Target, a type II toxin-antitoxin system RelE/ParE family toxin from Lachnospiraceae: MLNVDFYHKSNGECSVREYLDSLTPKLRTKMLRSIMLLEEFGTGLRMPYSGAIGDGIFELRSIVGNDITRVLYFFVEGNTAILTNGFTKKTQKTPAGKIKKANLYRTDYYMKNNSKE

Starting antibody Fv (HC is the VH chain, LC the VL chain, each numbered sequentially): VH: EVKLQESGAELVKPGASVKLSCKASGYTFTGYYIDWVKQRPGQGLEWIGNIDPENGKTNYNEKFKNKATLTVDTSSSTAYMQLSSLTSDDSAVYYCARRPSLDDENFDPVLDFWGQGTSVTVSS VL: DIVMTQSQKFMSTSVGDRVSITCKASQNGSIRFSWYQQKPGKSPKPLIYWIVFRDTGVPDRFTGSRSGTDFTLTISNVQSEDLADYFCEQKRGLRGTFGAGTKLELK

Co-folded model of the target and the binder:
Amino acid sequence: MLNVDFYHKSNGECSVREYLDSLTPKLRTKMLRSIMLLEEFGTGLRMPYSGAIGDGIFELRSIVGNDITRVLYFFVEGNTAILTNGFTKKTQKTPAGKIKKANLYRTDYYMKNNSKE
Amino acid sequence: EVKLQESGAELVKPGASVKLSCKASGYTFTGYYIDWVKQRPGQGLEWIGNIDPENGKTNYNEKFKNKATLTVDTSSSTAYMQLSSLTSDDSAVYYCARRPSLDDENFDPVLDFWGQGTSVTVSS
Amino acid sequence: DIVMTQSQKFMSTSVGDRVSITCKASQNGSIRFSWYQQKPGKSPKPLIYWIVFRDTGVPDRFTGSRSGTDFTLTISNVQSEDLADYFCEQKRGLRGTFGAGTKLELK
């Protein structure tokens, strides 16, 4: 069983919470179910729910109709995944800008926790 | 309007039993677990257990499995908790509360609606 | 079972302050972690679910967070109506476990 945490910016903002709050109840519920699956299966979680997208960044997915909700995450020590940011796209491809943001948040996470990957 | 109406205050003697009721209205009774929670004066909340009204299946806190018995009557949309072999430690306010089940449309894992509480006083 | 410890039974504050209430799990818990508010003479009401999400009608000044086994409820710009007892709950499977509570009081 995996611990799941939320990345918080220095000002206390939580990008994933804000993203999920912006969704309809149905979209939010489906993504929350995906997060529960990540907690249960950890590194064993596979397509269609999760996939690696490079450099230790992973993508959690949920599909409702034409909308694909996604949350990016990375693993840290202590059997923990950190959720960084979310977005909705109609296509399968993860935008490069969202991956870059996840990496910036990961770097900030390690700086604040004074930890090594 | 969702409502959980609990039975009235009980004054009972040590060694007796009491049966508390929690009548649900304003929602589909069999679609939600009913949880029971104990609160003694000046102390926090203690989870006693829950019951699935659809099939009568119960889950108990180990501390309470020989103290509390949870049942339901789906025809009256009422949940019951019987407390047996009462002692002064059982003097408390007892709440019923509902907990949503997981599904695609109704996903809220908190105790979203609570009864008003039933005071039980065990006096010698 | 998981034991949820709220080490501070009482916390004193003033209107406008920022306070943090902590709940510590005895072992790693689930994302299904919640905060409840209970005003005197009233039943508890849900405040935060899944660590960070506010229930309907809960003001933005309430935020939740987690670091390892430490869960935190932060109230920024405390208002007089925020003076209450606060309880954490960890749910694992169908079982819930509550902390003993923290009473937020005025100085």

Both the complexes and the binding outcomes described here were computed by models, not measured.

### Step 1: LC position 53

The first substitution was LC p.Phe53Leu, in CDR-L2. It was predicted to boost binding by a large margin, so it was carried into the template. In the starting model, LC Phe53 packed on target Phe6, Arg17, Leu20 and Leu32. LC Leu53 kept only Arg17 and Leu20. Other contacts went too: HC Glu105 lost its salt bridge with target Lys26, HC Phe107 its packing on Leu32, and LC Ile31 its packing on Glu39. The contact changes therefore do not explain the gain. One possible reason is size, since a smaller hydrophobic side chain may be easier to accommodate here than a phenyl ring.

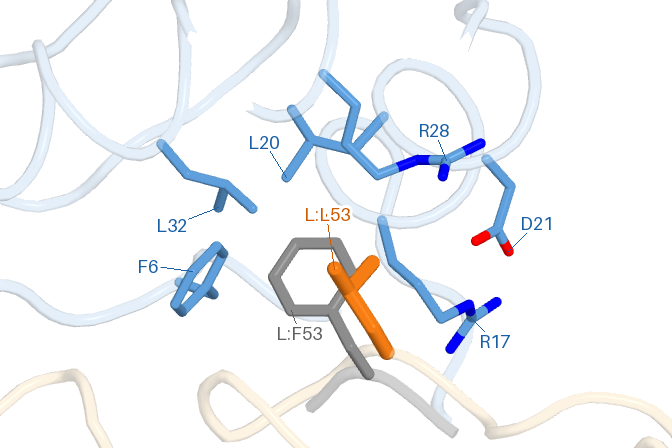
Close-up of LC p.Phe53Leu, with the old side chain in gray, the new one in orange and target residues Phe6, Arg17, Leu20, Asp21, Arg28 and Leu32 in blue. Dashes in these pictures mark polar contacts in a single prediction; the text follows the consensus of the predictions, so the two can differ.

### Step 2: HC position 53 and LC position 52

Next came HC p.Pro53Ala/LC p.Val52Tyr, one substitution in CDR-H2 and one in CDR-L2. The pair was computed to be favorable, a plain improvement, and became the new template. HC position 53 had no steady contact with the target before or after. LC Val52 had packed on target Phe6 and Arg17; LC Tyr52 kept both, added packing on His8 and formed a hydrogen bond to Asp5. Nearby, LC Ile51 lost its packing on Phe6, while LC Arg54 no longer sat close to the like-charged Arg17. Tyrosine may suit this mixed patch because it offers both an aromatic ring and a polar hydroxyl, although the two substitutions were not tested apart.

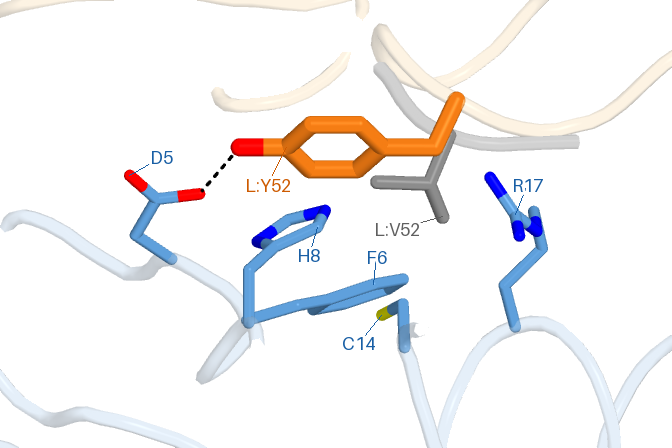
Close-up of LC p.Val52Tyr, with target residues Asp5, Phe6, His8, Cys14 and Arg17.

### Step 3: HC position 104 and LC positions 30, 31 and 52

This step combined HC p.Asp104Ala/LC p.Ser30Arg/p.Ile31Arg/p.Tyr52Arg. By the model, the variant was far less likely to bind, and the template stayed as it was. In the template, HC Asp104 in CDR-H3 made only slight contact with target Thr29. In CDR-L1, LC Ser30 hydrogen-bonded to Glu39, while LC Ile31 packed on Val4 and Phe6 and made a backbone hydrogen bond to Glu39. LC Tyr52 held Asp5, Phe6, His8 and Arg17. The variant's placement on the target was too uncertain for its new contacts to be read. A likely contributor is the charge placed at LC 31, where a hydrophobic side chain had faced Val4 and Phe6, but four changes at once leave the blame unassigned.

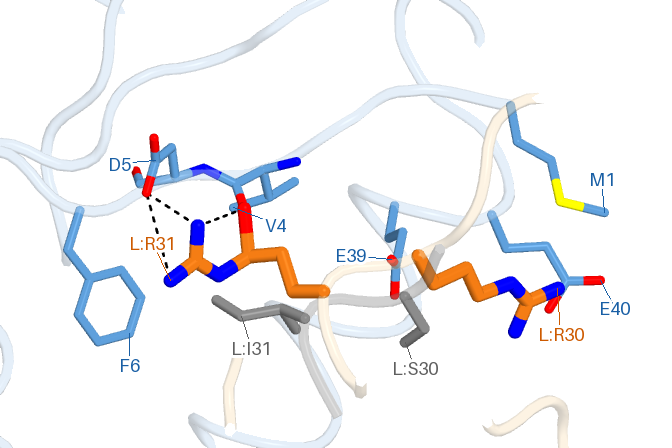
Close-up of LC p.Ile31Arg and p.Ser30Arg, with target residues Met1, Val4, Asp5, Phe6, Glu39 and Glu40.

### Step 4: HC position 105 and LC positions 29, 49 and 53

The substitutions were HC p.Glu105Ala/LC p.Gly29Asp/p.Tyr49Ala/p.Leu53Asn. Together they were expected to hurt binding severely, and the template was retained. HC Glu105 in CDR-H3 had packed on target Lys26 and formed a salt bridge with it. LC Leu53 had packed on Arg17 and Leu20. The other two residues contributed little: LC Gly29 in CDR-L1 lightly touched Asn3 and Glu39, and LC Tyr49 in the framework lightly touched Arg28 and Leu32. Again the model could not place the variant reliably, so no replacement contacts can be described. Alanine has no charge with which to pair with Lys26, which may account for part of the loss.

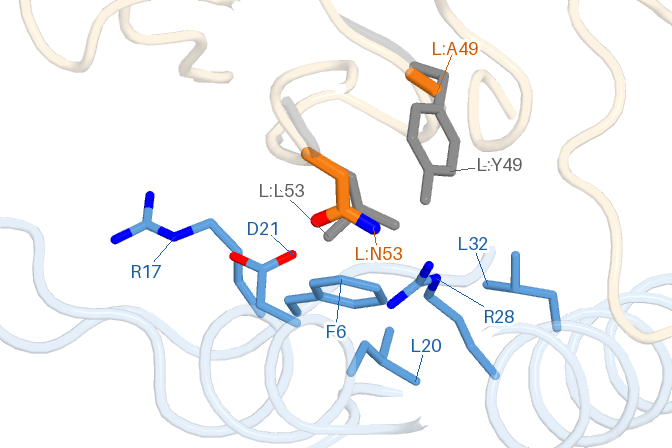
Close-up of LC p.Leu53Asn and p.Tyr49Ala, with the variant laid onto the earlier design's pose and target residues Phe6, Arg17, Leu20, Asp21, Arg28 and Leu32.

### Step 5: LC positions 29 and 52

Here LC p.Gly29Leu/p.Tyr52Phe was tried. The pair was predicted to diminish binding strongly and was not carried forward. LC Phe52 still packed on target Phe6 and Arg17, but the hydrogen bond to Asp5 and the packing on His8 were gone. LC Leu29 found no steady contact in place of glycine's light ones. Elsewhere, HC Phe107 gained packing on Arg33, and LC Leu53 gave up Arg17 while gaining Arg28 and Leu32. Phenylalanine lacks the hydroxyl of tyrosine, so the lost polar contact with Asp5 may have mattered, though LC p.Gly29Leu could also have contributed.

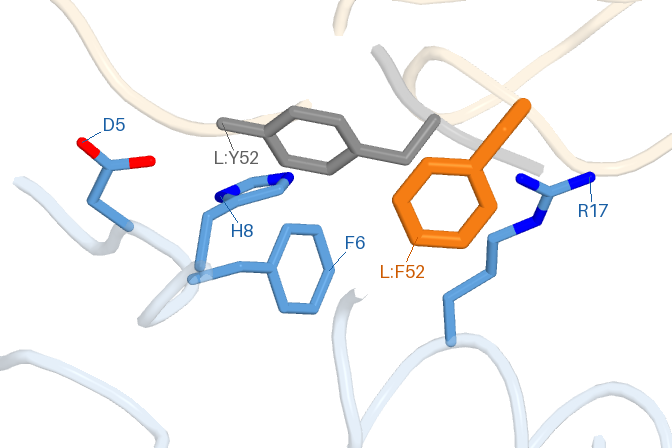
Close-up of LC p.Tyr52Phe, with target residues Asp5, Phe6, His8 and Arg17.

### Step 6: HC position 107

HC p.Phe107Leu, in CDR-H3, was tested alone. It was computed to be highly unfavorable, and the template did not change. HC Phe107 had packed on target Thr29 and Met36, with a backbone hydrogen bond to Thr29. HC Leu107 kept no steady contact at all. Because nothing else was altered, the predicted loss belongs to this substitution. Leucine is smaller and has no aromatic ring, which may leave it unable to hold the same patch.

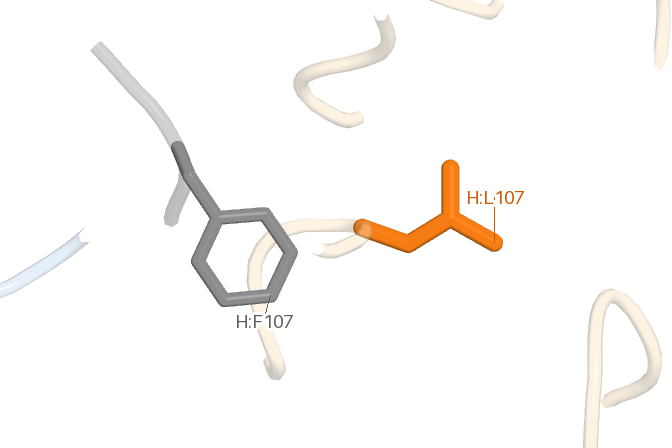
Close-up of HC p.Phe107Leu, with the old binder laid onto the new pose and no target residue close enough to be drawn.

### Step 7: HC position 107 and LC position 31

The next combination was HC p.Phe107Asp/LC p.Ile31Leu. The model judged it much less likely to bind, so the template remained in place. HC Asp107 was still in contact, packing on target Thr29, Arg33 and Met36, and its side chain hydrogen-bonded to the backbone of Arg33. LC Leu31 kept the packing on Val4 and Phe6 and the backbone hydrogen bond to Glu39, and added packing on Glu39. LC Ser30, however, lost its hydrogen bond to Glu39, and LC Arg54 again came close to the like-charged Arg17. The contact list alone does not account for so large a drop. A charged side chain facing hydrophobic Met36 is one plausible cause.

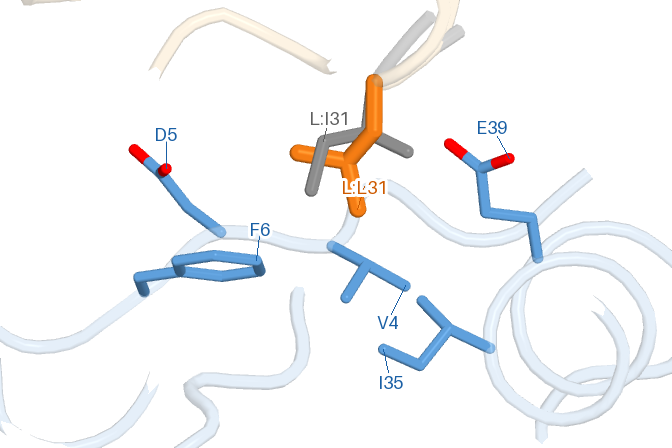
Close-up of LC p.Ile31Leu, with target residues Val4, Asp5, Phe6, Ile35 and Glu39.

### Step 8: LC position 29

A single substitution followed in CDR-L1, LC p.Gly29Asn. It was expected to hurt binding, by a plain rather than a large amount, and was left out of the template. Glycine had only lightly touched target Asn3 and Glu39, and asparagine did just the same. The added polar side chain brought no new steady contact, and the contacts offer no explanation for the decline.

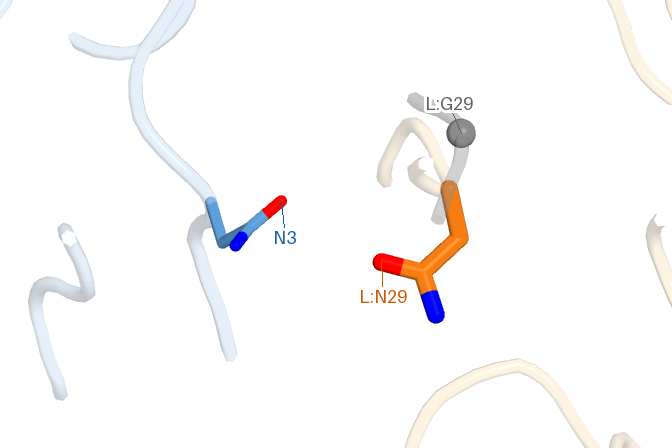
Close-up of LC p.Gly29Asn, with target residue Asn3.

### Step 9: HC position 106 and LC positions 30, 32 and 50

Four substitutions were made together: HC p.Asn106Tyr/LC p.Ser30Lys/p.Arg32Phe/p.Trp50Ile. The set was predicted to diminish binding greatly, and the template was kept. HC position 106 in CDR-H3 touched target Thr29 only slightly in either form. LC Lys30 exchanged serine's hydrogen bond to Glu39 for packing on Met1 and Glu39 and a hydrogen bond to Asn3. LC Phe32 packed on Met36, as LC Arg32 had. In CDR-L2, LC Trp50 had packed on Leu32, Ile35 and Met36, whereas LC Ile50 reached Leu32 and Phe6. Isoleucine is smaller than tryptophan and may cover less of the hydrophobic helix surface, but the set does not isolate that effect.

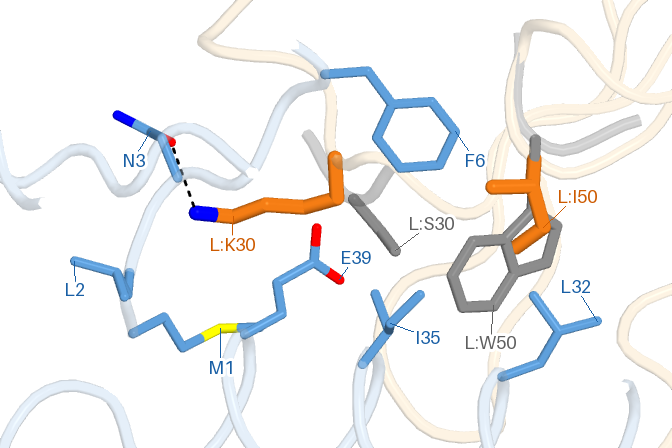
Close-up of LC p.Trp50Ile and p.Ser30Lys, with target residues Met1, Leu2, Asn3, Phe6, Leu32, Ile35 and Glu39.

### Step 10: HC positions 102 and 108, LC positions 29 and 31

This step joined HC p.Leu102Glu/p.Asp108Thr/LC p.Gly29Ile/p.Ile31Leu. The combination was expected to help binding, a plain gain, and it became the template. HC Glu102 in CDR-H3 kept leucine's packing on target Met36 and added a backbone hydrogen bond to Arg33; HC Asp103 and Asp104 gained backbone hydrogen bonds to Arg33 as well. HC position 108 had no steady contact in either form, and LC Ile29 had none either. LC Leu31 kept Val4 and Phe6 but lost the backbone hydrogen bond to Glu39, while the side chain of LC Ser30 gained one to the backbone of Val4. A negative charge at HC 102 may suit the neighborhood of positively charged Arg33, but the gain belongs to the group.

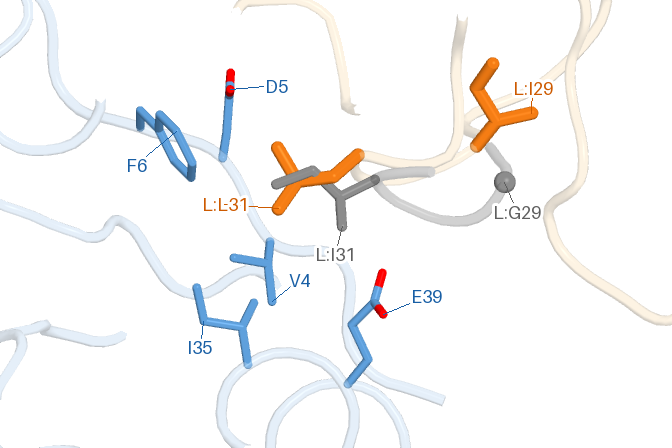
Close-up of LC p.Ile31Leu and p.Gly29Ile, with target residues Val4, Asp5, Phe6, Ile35 and Glu39.

### Step 11: LC position 53

LC p.Leu53Ile returned to CDR-L2 as a lone substitution. It was predicted to leave binding about the same, and the template was not replaced. LC Leu53 had packed on target Arg17 and Leu20; LC Ile53 made only light contact with Leu20, Asp21 and Leu32. The two side chains are alike in size and hydrophobicity, which may be why the exchange made so little difference.

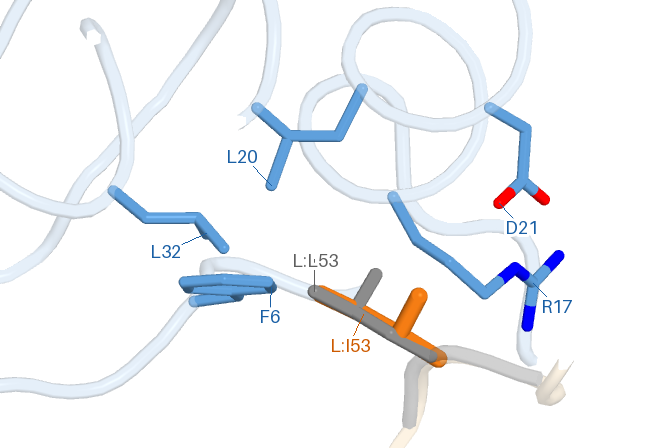
Close-up of LC p.Leu53Ile, with target residues Phe6, Arg17, Leu20, Asp21 and Leu32.

### Step 12: LC positions 32 and 53

The pair LC p.Arg32Asn/p.Leu53Trp came next. It was computed to be strongly unfavorable, leaving the template unchanged. LC Arg32 in CDR-L1 had packed on target Met36 and formed a salt bridge with Glu39; LC Asn32 retained only a hydrogen bond to Glu39. LC Trp53 actually gained contacts, packing on Leu20, Arg28 and Leu32 and hydrogen-bonding to Asp21, though it lost Arg17. Farther away, HC Glu102 lost Met36 and came close to the like-charged Glu40, and HC Asp103 lost its backbone hydrogen bond to Arg33. Asparagine is neutral, so losing the charge pairing with Glu39 may be part of the cause; the share due to tryptophan is unknown.

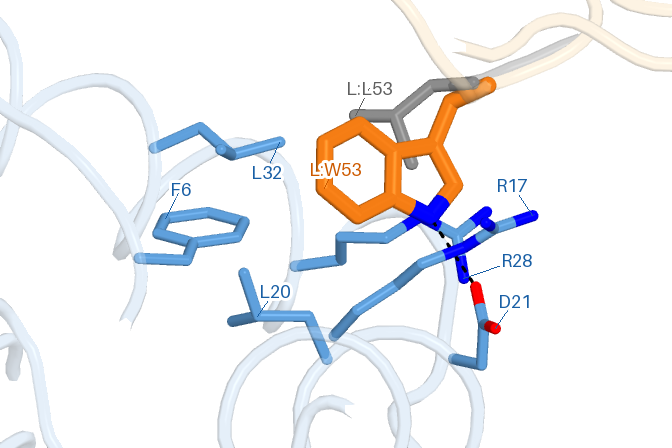
Close-up of LC p.Leu53Trp, with the old binder laid onto the new pose and target residues Phe6, Arg17, Leu20, Asp21, Arg28 and Leu32.

### Step 13: LC position 49

LC p.Tyr49Ile was tested alone in the framework beside CDR-L2. By the model it was less likely to bind, a plain setback, and the template stood. LC Tyr49 had packed on target Leu32, while LC Ile49 had no steady contact. Isoleucine is hydrophobic but smaller and not aromatic, so it may simply fall short of what tyrosine covered.

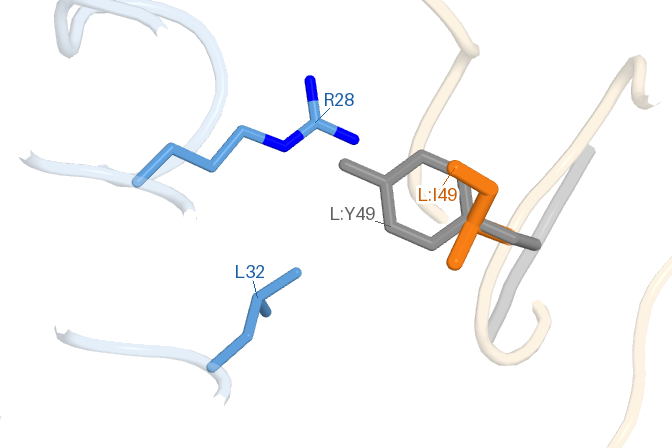
Close-up of LC p.Tyr49Ile, with target residues Arg28 and Leu32.

### Step 14: HC position 102 and LC position 32

The substitutions were HC p.Glu102Asp/LC p.Arg32Tyr. Together they were expected to hurt binding, again by a plain amount, and were not adopted. HC Asp102 kept the backbone hydrogen bond to target Arg33 but lost the packing on Met36. LC Tyr32 hydrogen-bonded to Glu39 and packed on it, yet gave up both the salt bridge with Glu39 and the packing on Met36. HC Asp103 also lost its backbone hydrogen bond to Arg33, and LC Asn28 its packing on Asn3. Tyrosine cannot replace arginine's positive charge, a likely weakness opposite Glu39, though the shorter acid at HC 102 may share the blame.

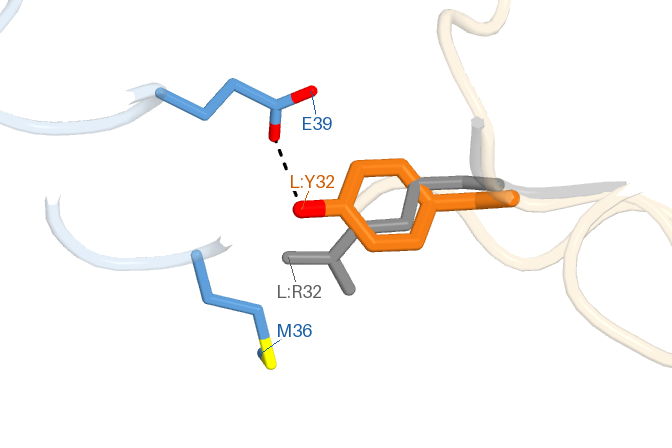
Close-up of LC p.Arg32Tyr, with target residues Met36 and Glu39.

### The final design

The best design overall was the template set at step 10, predicted to bind far better than the starting antibody.

Final antibody Fv: VH: EVKLQESGAELVKPGASVKLSCKASGYTFTGYYIDWVKQRPGQGLEWIGNIDAENGKTNYNEKFKNKATLTVDTSSSTAYMQLSSLTSDDSAVYYCARRPSEDDENFTPVLDFWGQGTSVTVSS VL: DIVMTQSQKFMSTSVGDRVSITCKASQNISLRFSWYQQKPGKSPKPLIYWIYLRDTGVPDRFTGSRSGTDFTLTISNVQSEDLADYFCEQKRGLRGTFGAGTKLELK

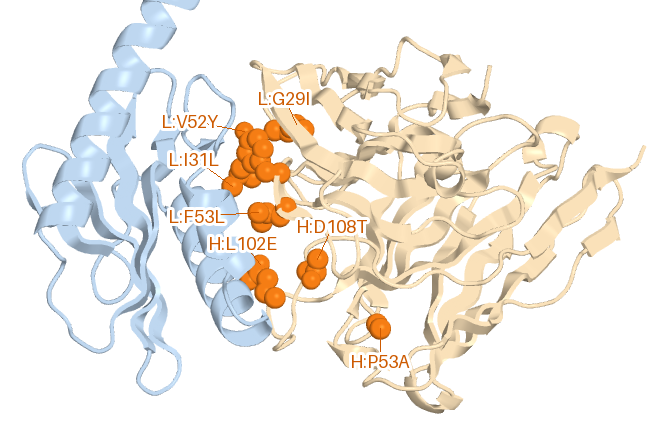
The whole final complex, with the target in pale blue, the binder in pale orange and the side chains that differ from the start shown as orange spheres.

### What this target wants from a binder

The predictions favor a binder that covers the hydrophobic helix surface around target Leu32, Ile35 and Met36 with large side chains. HC Phe107 has the clearest support: leucine alone was strongly unfavorable, and aspartate fared as badly in a pair. LC Tyr49 is also favored over isoleucine. LC Trp50 appears useful, but its replacement was tested only within a group.

Around target Val4, Phe6 and Leu20, the predictions favor medium-sized hydrophobic side chains. At LC 53, leucine outdid phenylalanine and matched isoleucine; asparagine and tryptophan appeared only in losing combinations. At LC 31, isoleucine and leucine both kept the packing on Val4 and Phe6, while arginine belonged to a failed set. Tyrosine is the favored choice at LC 52, where it combines packing with a hydrogen bond to Asp5.

Charge should be matched to the target. The final model pairs HC Glu105 with Lys26, LC Arg32 with Glu39, LC Arg54 with Asp21 and LC Arg66 with Asp5. Neutral replacements at HC 105 and LC 32 appeared only in losing combinations, so their separate costs remain uncertain; LC 54 and 66 were never varied. Glutamate at HC 102 came in with a favorable group, near Arg33.

What the predictions advise against is shrinking the aromatic residues at HC 107 and LC 49, and, more tentatively, placing charge against hydrophobic patches or removing it opposite a charged partner. LC 29 calls for caution: asparagine alone was unfavorable, yet isoleucine was part of a gain, and the contacts explain neither.